The target is a histidine kinase from Pseudomonadota, or possibly one domain of it. The site is mostly helical, a stretch of hydrophobic side chains bordered by charged ones.

Target sequence: MSAGEYCNREVVVAEPGTPVLEAAKLMRQHHVGTLVIVDSPANGAKPVGIITDRDIVIEVVAAEAEVGSLTASDIMSREIKTVQEETKLMDAIATMRAKGVRRLPVTDAKGRLVGILSVDDVLELVAEQLEDLVKLISREQRREQKLHD

Starting minibinder: HHHDYEDILEEFLDEIADLYYENGGRNADQLRRAYRRFSPRDRRYLNRFIERSGDPDFRRLLDIFQR

The predicted pose of the binder on its target:
Amino acid sequence: MSAGEYCNREVVVAEPGTPVLEAAKLMRQHHVGTLVIVDSPANGAKPVGIITDRDIVIEVVAAEAEVGSLTASDIMSREIKTVQEETKLMDAIATMRAKGVRRLPVTDAKGRLVGILSVDDVLELVAEQLEDLVKLISREQRREQKLHD
Amino acid sequence: HHHDYEDILEEFLDEIADLYYENGGRNADQLRRAYRRFSPRDRRYLNRFIERSGDPDFRRLLDIFQR
């Protein structure tokens, strides 16, 4: 099991110059609480920061800042940790725990964004796979039982 | 054939247990919802498999599933 296999590849991105208001609208439109901030697509869309709905609440709303004057780069987390697609899933999750983050950007070997990993999404996918496996085994046992009757 | 699939099932249960403990037990409701989506027959199979395994971590998962 790898980070690339279990990451969500439908990640919502923005650029450092994206206005905070537009970032909030993207979060609402796509029903997400997190954007990965990537450098220019010409540079391979490498992750350079993360902005969350909590960041907007704390740094803009609670701080009573003028939302129209701020960009993603003004409030984003910059020292982000990433993992590569081939990283073992449990190593990536241990990294999330050690860094105190709920999500990690997943990258290819060139550092380009591939997806975002979260424990909740991983668990949902693993539980679905578990159900499918149990159904398969159950059908084979019924078929085998009928053959011996 | 059933040996191969049951080895894979053990690996999935190991991963679920690891995810649960690494996340500090915060996913209990998510695990219960997933278990409730199983058919009664599939739940009975999974319960018996966990019971036969004798693995205390799998047993703790089963207790979580059934709360």

Every structure and binding effect here, however plausible, is computed rather than measured. Each mutant is built on the baseline, the best design so far. Mutations are always in the 67-residue binder, while M1 and all residues numbered above 67 belong to the target.

Problem: E15, in the binder's first helix, lies against target M1 and M90. What happens to predicted affinity with E15V?

Solution: It rises, and E15V joins the baseline. V15 contacts V126, and binder D18 gains a salt bridge to R97. A small nonpolar side chain probably suits this greasy patch better than a charged one.

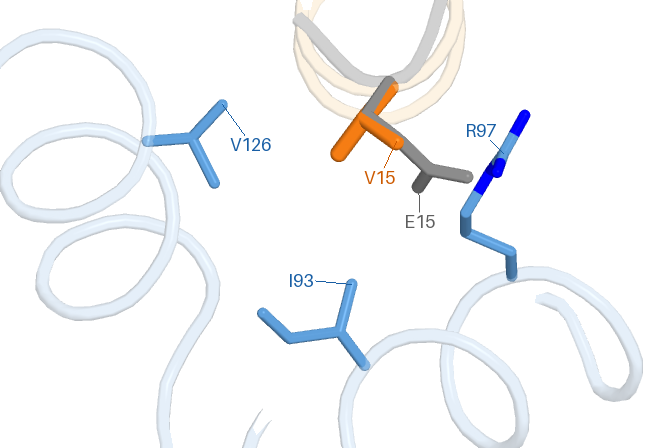
E15V near target I93, R97 and V126, with the old binder laid onto the new pose, the old side chain gray, the new one orange and target residues blue. Throughout, dashed lines are the polar contacts of just the one model drawn; the discussion ignores those that don't recur across predictions.

Problem: Binder I8 touches L133, N27 touches L123 and hydrogen-bonds to D120, and D42 meets V134 and K135 while hydrogen-bonding to S138. Which way does I8F/N27K/D42E shift affinity?

Solution: Sharply downward, by prediction. The mutant cannot be placed reliably on the target, so there are no contacts to show which mutation is responsible.

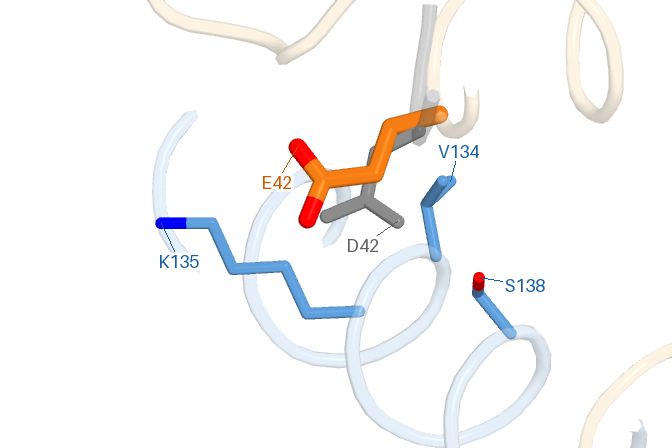
D42E beside target V134, K135 and S138.

Problem: I8, in the first helix, rests on target L133. Does I8F alone outperform the baseline?

Solution: No, predicted binding is on par, and I8 stays. The ring only grazes L133. This suggests that the previous loss involved N27K, D42E or the combination of mutations.

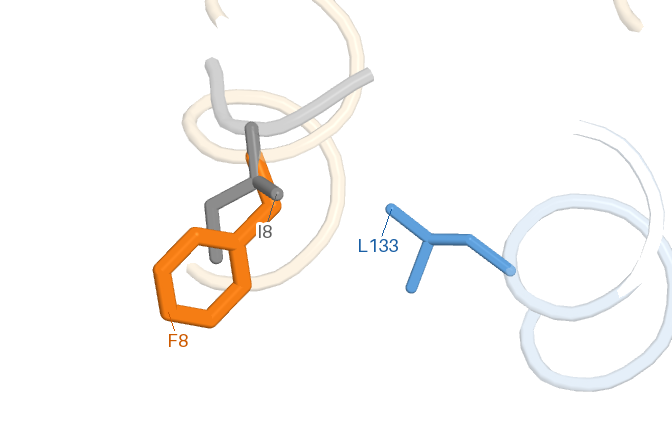
I8F beside target L133.

Problem: Binder N23 hydrogen-bonds to R102 and touches V119, while loop residue F38 covers L130, E131 and V134. What does N23T/F38M do to affinity?

Solution: Predicted affinity holds steady, and neither mutation is kept. T23 retains V119 but loses the hydrogen bond, and M38 reaches the same residues as F38. Flexible, nonpolar methionine seems a reasonable stand-in for the ring.

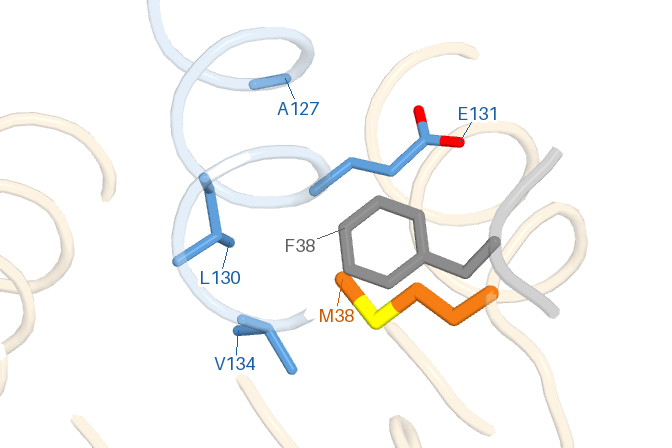
F38M among target A127, L130, E131 and V134.

Problem: Q30, in the second helix, hydrogen-bonds to E124 and the backbone of D120. R41, in the third, sits near the like-charged R142. In which direction does Q30R/R41E move affinity?

Solution: Downward, in the prediction, although R30 forms salt bridges with D121 and E124, and E41 with R142. Elsewhere, binder F12 loses V126 and L133, and R37 loses its bridge to E124. Those losses may outweigh the new charge pairs in this setting.

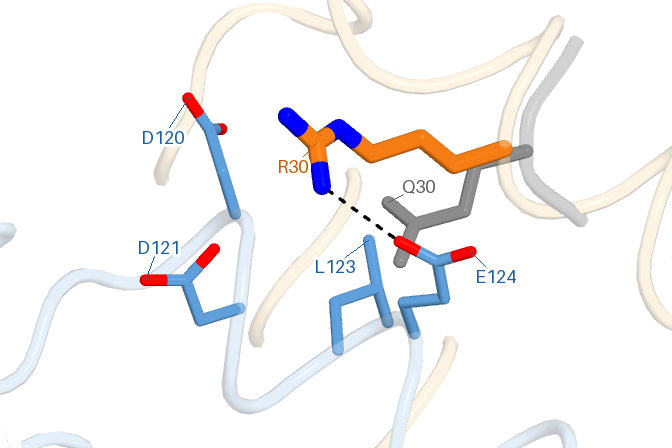
Q30R near target D120, D121, L123 and E124.

Problem: Binder L9 nestles against L130, L133 and V134, N23 meets R102 and V119, and F38 covers L130, E131 and V134. Is L9F/N23Y/F38M an improvement on the baseline?

Solution: No, it is predicted to bind far worse, with no dependable placement. Since F38M was tolerated alongside N23T, crowding by the new rings at 9 or 23 is the likelier cause.

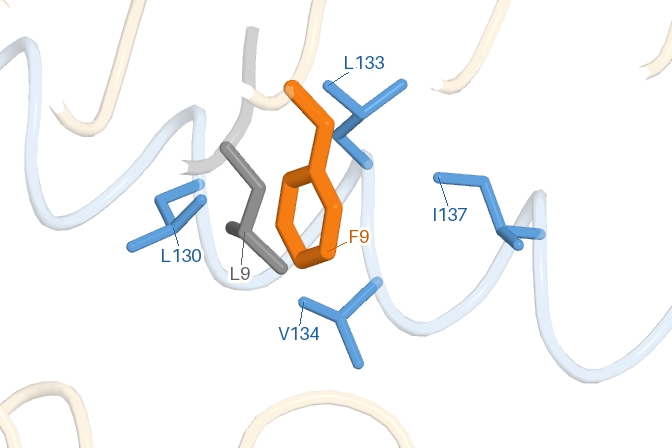
L9F among target L130, L133, V134 and I137.

Problem: Along the first helix, I8 touches L133, F12 spans V126, Q129, L130 and L133, and E22 has no lasting partner. How does affinity respond to I8F/F12I/E22M?

Solution: Predicted affinity rises greatly, and all three mutations carry forward. F8 rests on L133, I12 keeps Q129, L130 and L133, and M22 reaches G100. I8F was neutral alone, so the gain probably needs at least one of the others. A smaller residue at 12 might make room for F8, while methionine could extend the nonpolar face.

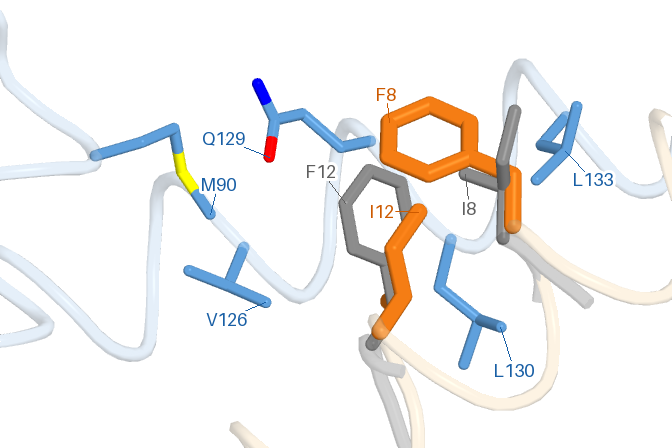
F12I and I8F near target M90, V126, Q129, L130 and L133.

Problem: Binder I16 contacts V126 and L130, and L46, in the third helix, contacts L130 and V134. Which way does I16G/L46S push affinity?

Solution: Steeply downward, as modelled, and no trustworthy complex emerges. Both mutations remove hydrophobic bulk facing L130, and glycine also tends to destabilize helices, so the interface and the fold may both suffer.

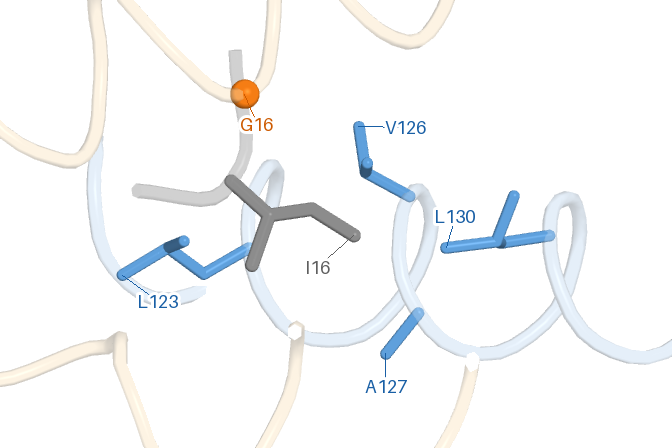
I16G facing target L123, V126, A127 and L130.

Problem: Binder D18 forms a salt bridge with R97, Y45 lies on I137 and Q141, and F65, in the fourth helix, brushes L130. Does D18N/Y45G/F65I beat the baseline?

Solution: No, predicted binding is weaker. N18 touches M90 and trades the salt bridge for a hydrogen bond, G45 hardly reaches the tyrosine's partners, and I65 makes no consistent contact. Losing the tyrosine ring or the charge pair could each explain the drop.

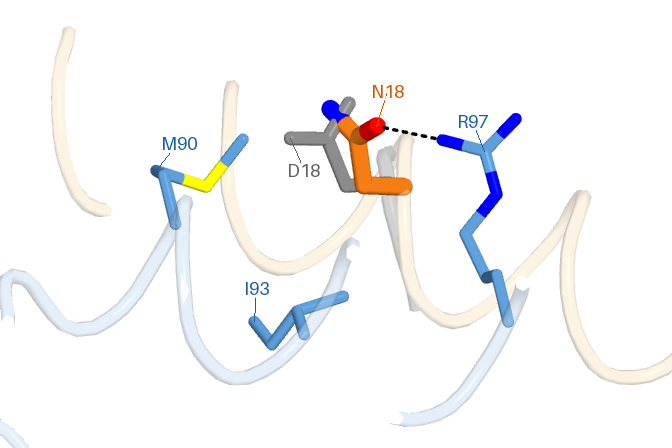
D18N near target M90, I93 and R97, with the old binder laid onto the new pose.

Problem: Binder L46 sits against L130 and V134. What happens to affinity when L46F is introduced?

Solution: Computed affinity stays about level, so leucine remains. F46 touches the same residues, and binder F65 gains contact with L130 as F38 loses it. The extra bulk appears simply to redistribute the packing.

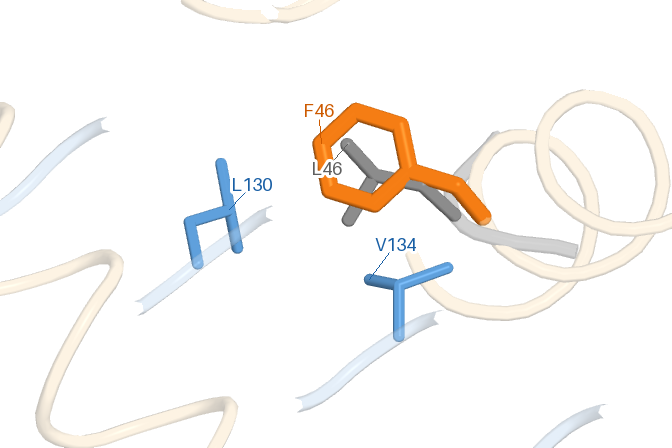
L46F beside target L130 and V134.

Problem: Binder E6 skims I137, I16 contacts V126 and L130, and D42 touches V134 and hydrogen-bonds to S138. Where does E6R/I16T/D42Y take affinity?

Solution: Far downward, by prediction, leaving the binding geometry unresolved. Threonine brings a hydroxyl to a hydrophobic patch, and tyrosine replaces a compact hydrogen-bonding group. Positions 16 and 42 both featured in earlier large losses, though neither was changed alone.

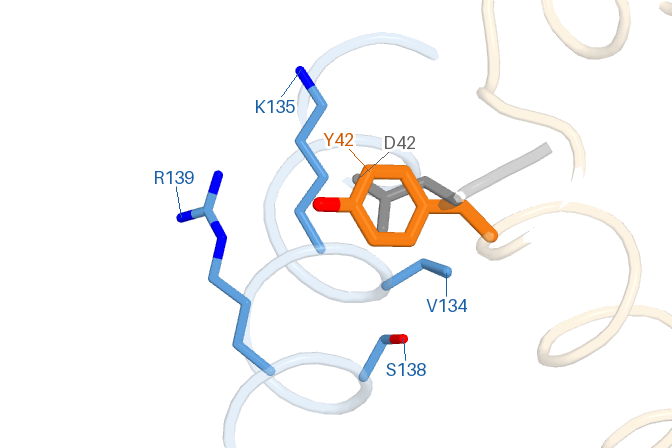
D42Y near target V134, K135, S138 and R139.

Problem: Binder D18 pairs with R97, and Q30 hydrogen-bonds to E124 and the D120 backbone. Does D18E/Q30R outperform the baseline?

Solution: Yes, predicted binding improves, and this becomes the baseline. E18 keeps the R97 salt bridge and reaches M90 and I93, while R30 bridges to E124 and touches L123. Binder V15 also gains M1 and L89. Q30R lost earlier alongside R41E, so the longer glutamate or the changed background may make the difference.

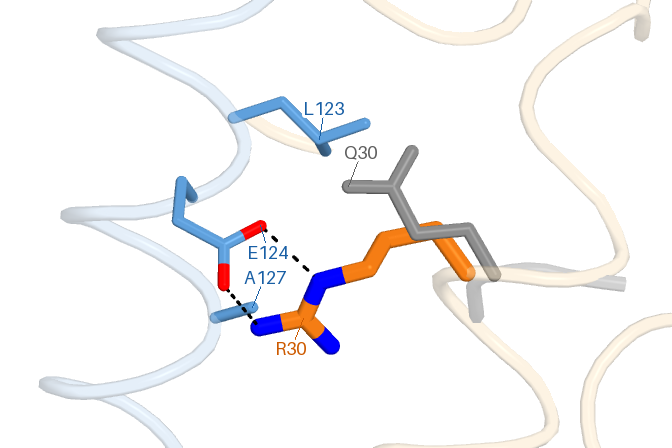
Q30R near target L123, E124 and A127, with the old binder laid onto the new pose.

Problem: L19, in the first helix, is surrounded by target I93, V119, V122 and L123. What becomes of affinity with L19H?

Solution: Predicted affinity falls a long way. H19 hydrogen-bonds to the V119 backbone and still touches L123, but loses I93 and V122. The hydrogen bond apparently cannot repay the cost of putting a polar ring in a hydrophobic pocket.

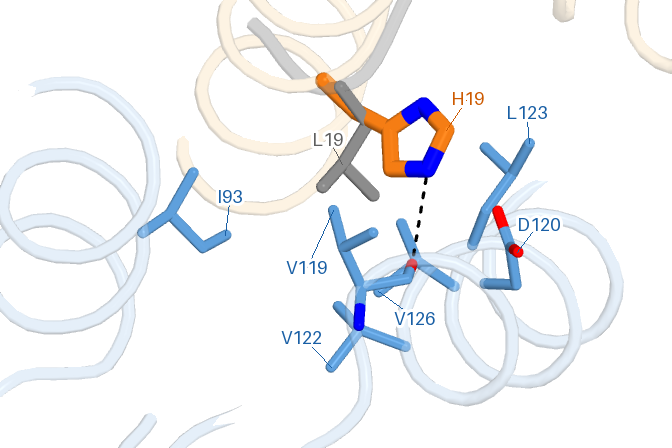
L19H among target I93, V119, V122 and L123.

Problem: Binder H1 has no regular partner, and N27 touches L123. R41 hydrogen-bonds to S138 and lies against the positive R142. Which way does H1S/N27Y/R41E shift affinity?

Solution: Upward, as predicted, and all three mutations are kept. Y27 lies against D120 and L123 and hydrogen-bonds to R102 and D120. E41 touches R142, which now forms a salt bridge with binder D42, while S1 stays unengaged. The tyrosine's reach and the relief of charge repulsion are plausible contributors, though R41E also appeared in a losing mutant.

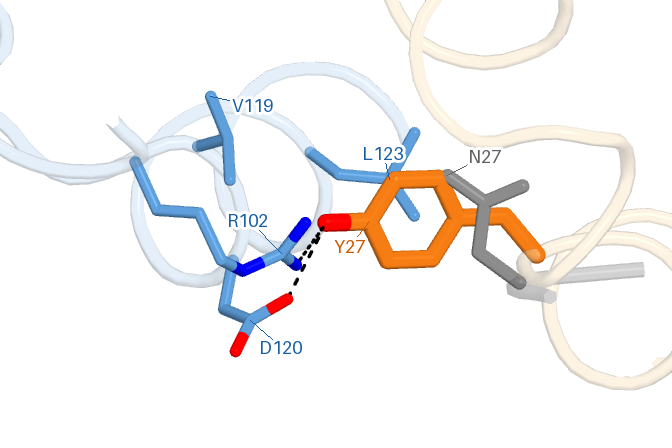
N27Y near target R102, V119, D120 and L123.

Problem: Binder E6 contacts I137, while in the second helix L31 grazes L123 and A34 touches E131. Does E6Q/L31H/A34Q do better than the baseline?

Solution: No, it is expected to bind less well. Q34 hydrogen-bonds to the A127 backbone, but Q6 only skims I137 and H31 remains marginal at L123. Binder L9 loses V134, L19 loses V119, and R30 loses a bridge to E131, suggesting that the helices sit less snugly.

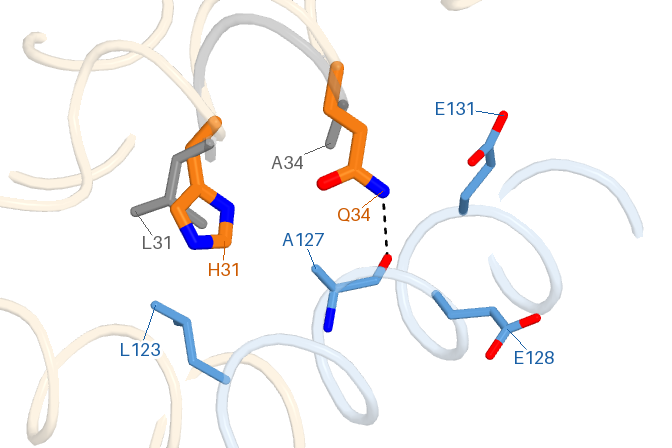
A34Q and L31H near target L123, A127, E128 and E131.

Problem: Binder A34 touches E131. What is the effect of A34M on affinity?

Solution: Predicted affinity is about unchanged, so alanine stays. M34 adds contacts with A127 and L130, but binder L9 loses V134 and I137, and R30 loses its E131 bridge. The gains and losses may cancel.

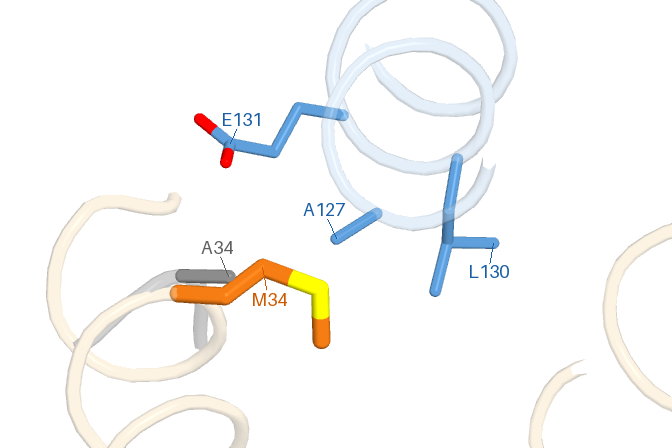
A34M beside target A127, L130 and E131.

The best design overall carries H1S/I8F/F12I/E15V/D18E/E22M/N27Y/Q30R/R41E. It is predicted to bind far better than the start, with a confidently modelled interface.

Final sequence: SHHDYEDFLEEILDVIAELYYMNGGRYADRLRRAYRRFSPEDRRYLNRFIERSGDPDFRRLLDIFQR

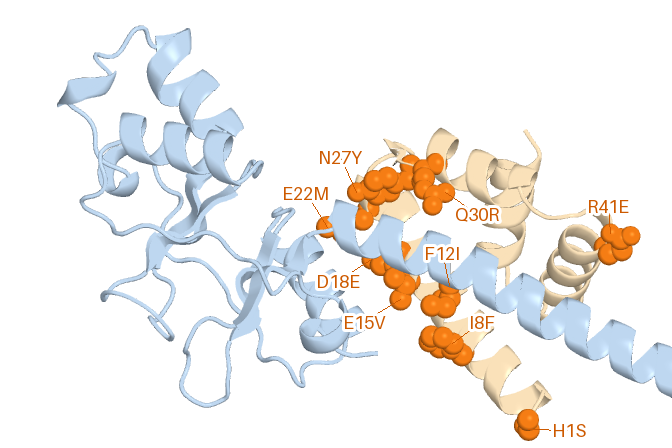
The final complex, with the target pale blue, the binder pale orange and side chains that differ from the start as orange spheres.

The predictions favor a continuous hydrophobic face on the binder's first helix. F8, L9, I12, V15 and I16 follow the target from V126 to I137, L19 fills the pocket by I93 and V122, and M22 reaches M96 and V119. The clearest evidence, from single mutations, supports valine over glutamate at 15 and leucine over histidine at 19. F38, Y45 and L46 extend the packing, with apparent room for methionine at 38 or phenylalanine at 46.

Around that core, the favored side chains complement the target's polar rim: E18 for R97, Y27 for R102 and D120, R30 for E124 and E131, and acidic residues at 41 and 42 near R142, with D42 also bonding to S138. These positions were only changed in combinations, so their individual worth is less certain.

The predictions argue against a polar residue at 19 and, more tentatively, against glycine or threonine at 16, glycine at 45, larger residues at 42 and rings at 9 or 23. They also discourage adding a salt bridge or hydrogen bond at the expense of the central hydrophobic packing.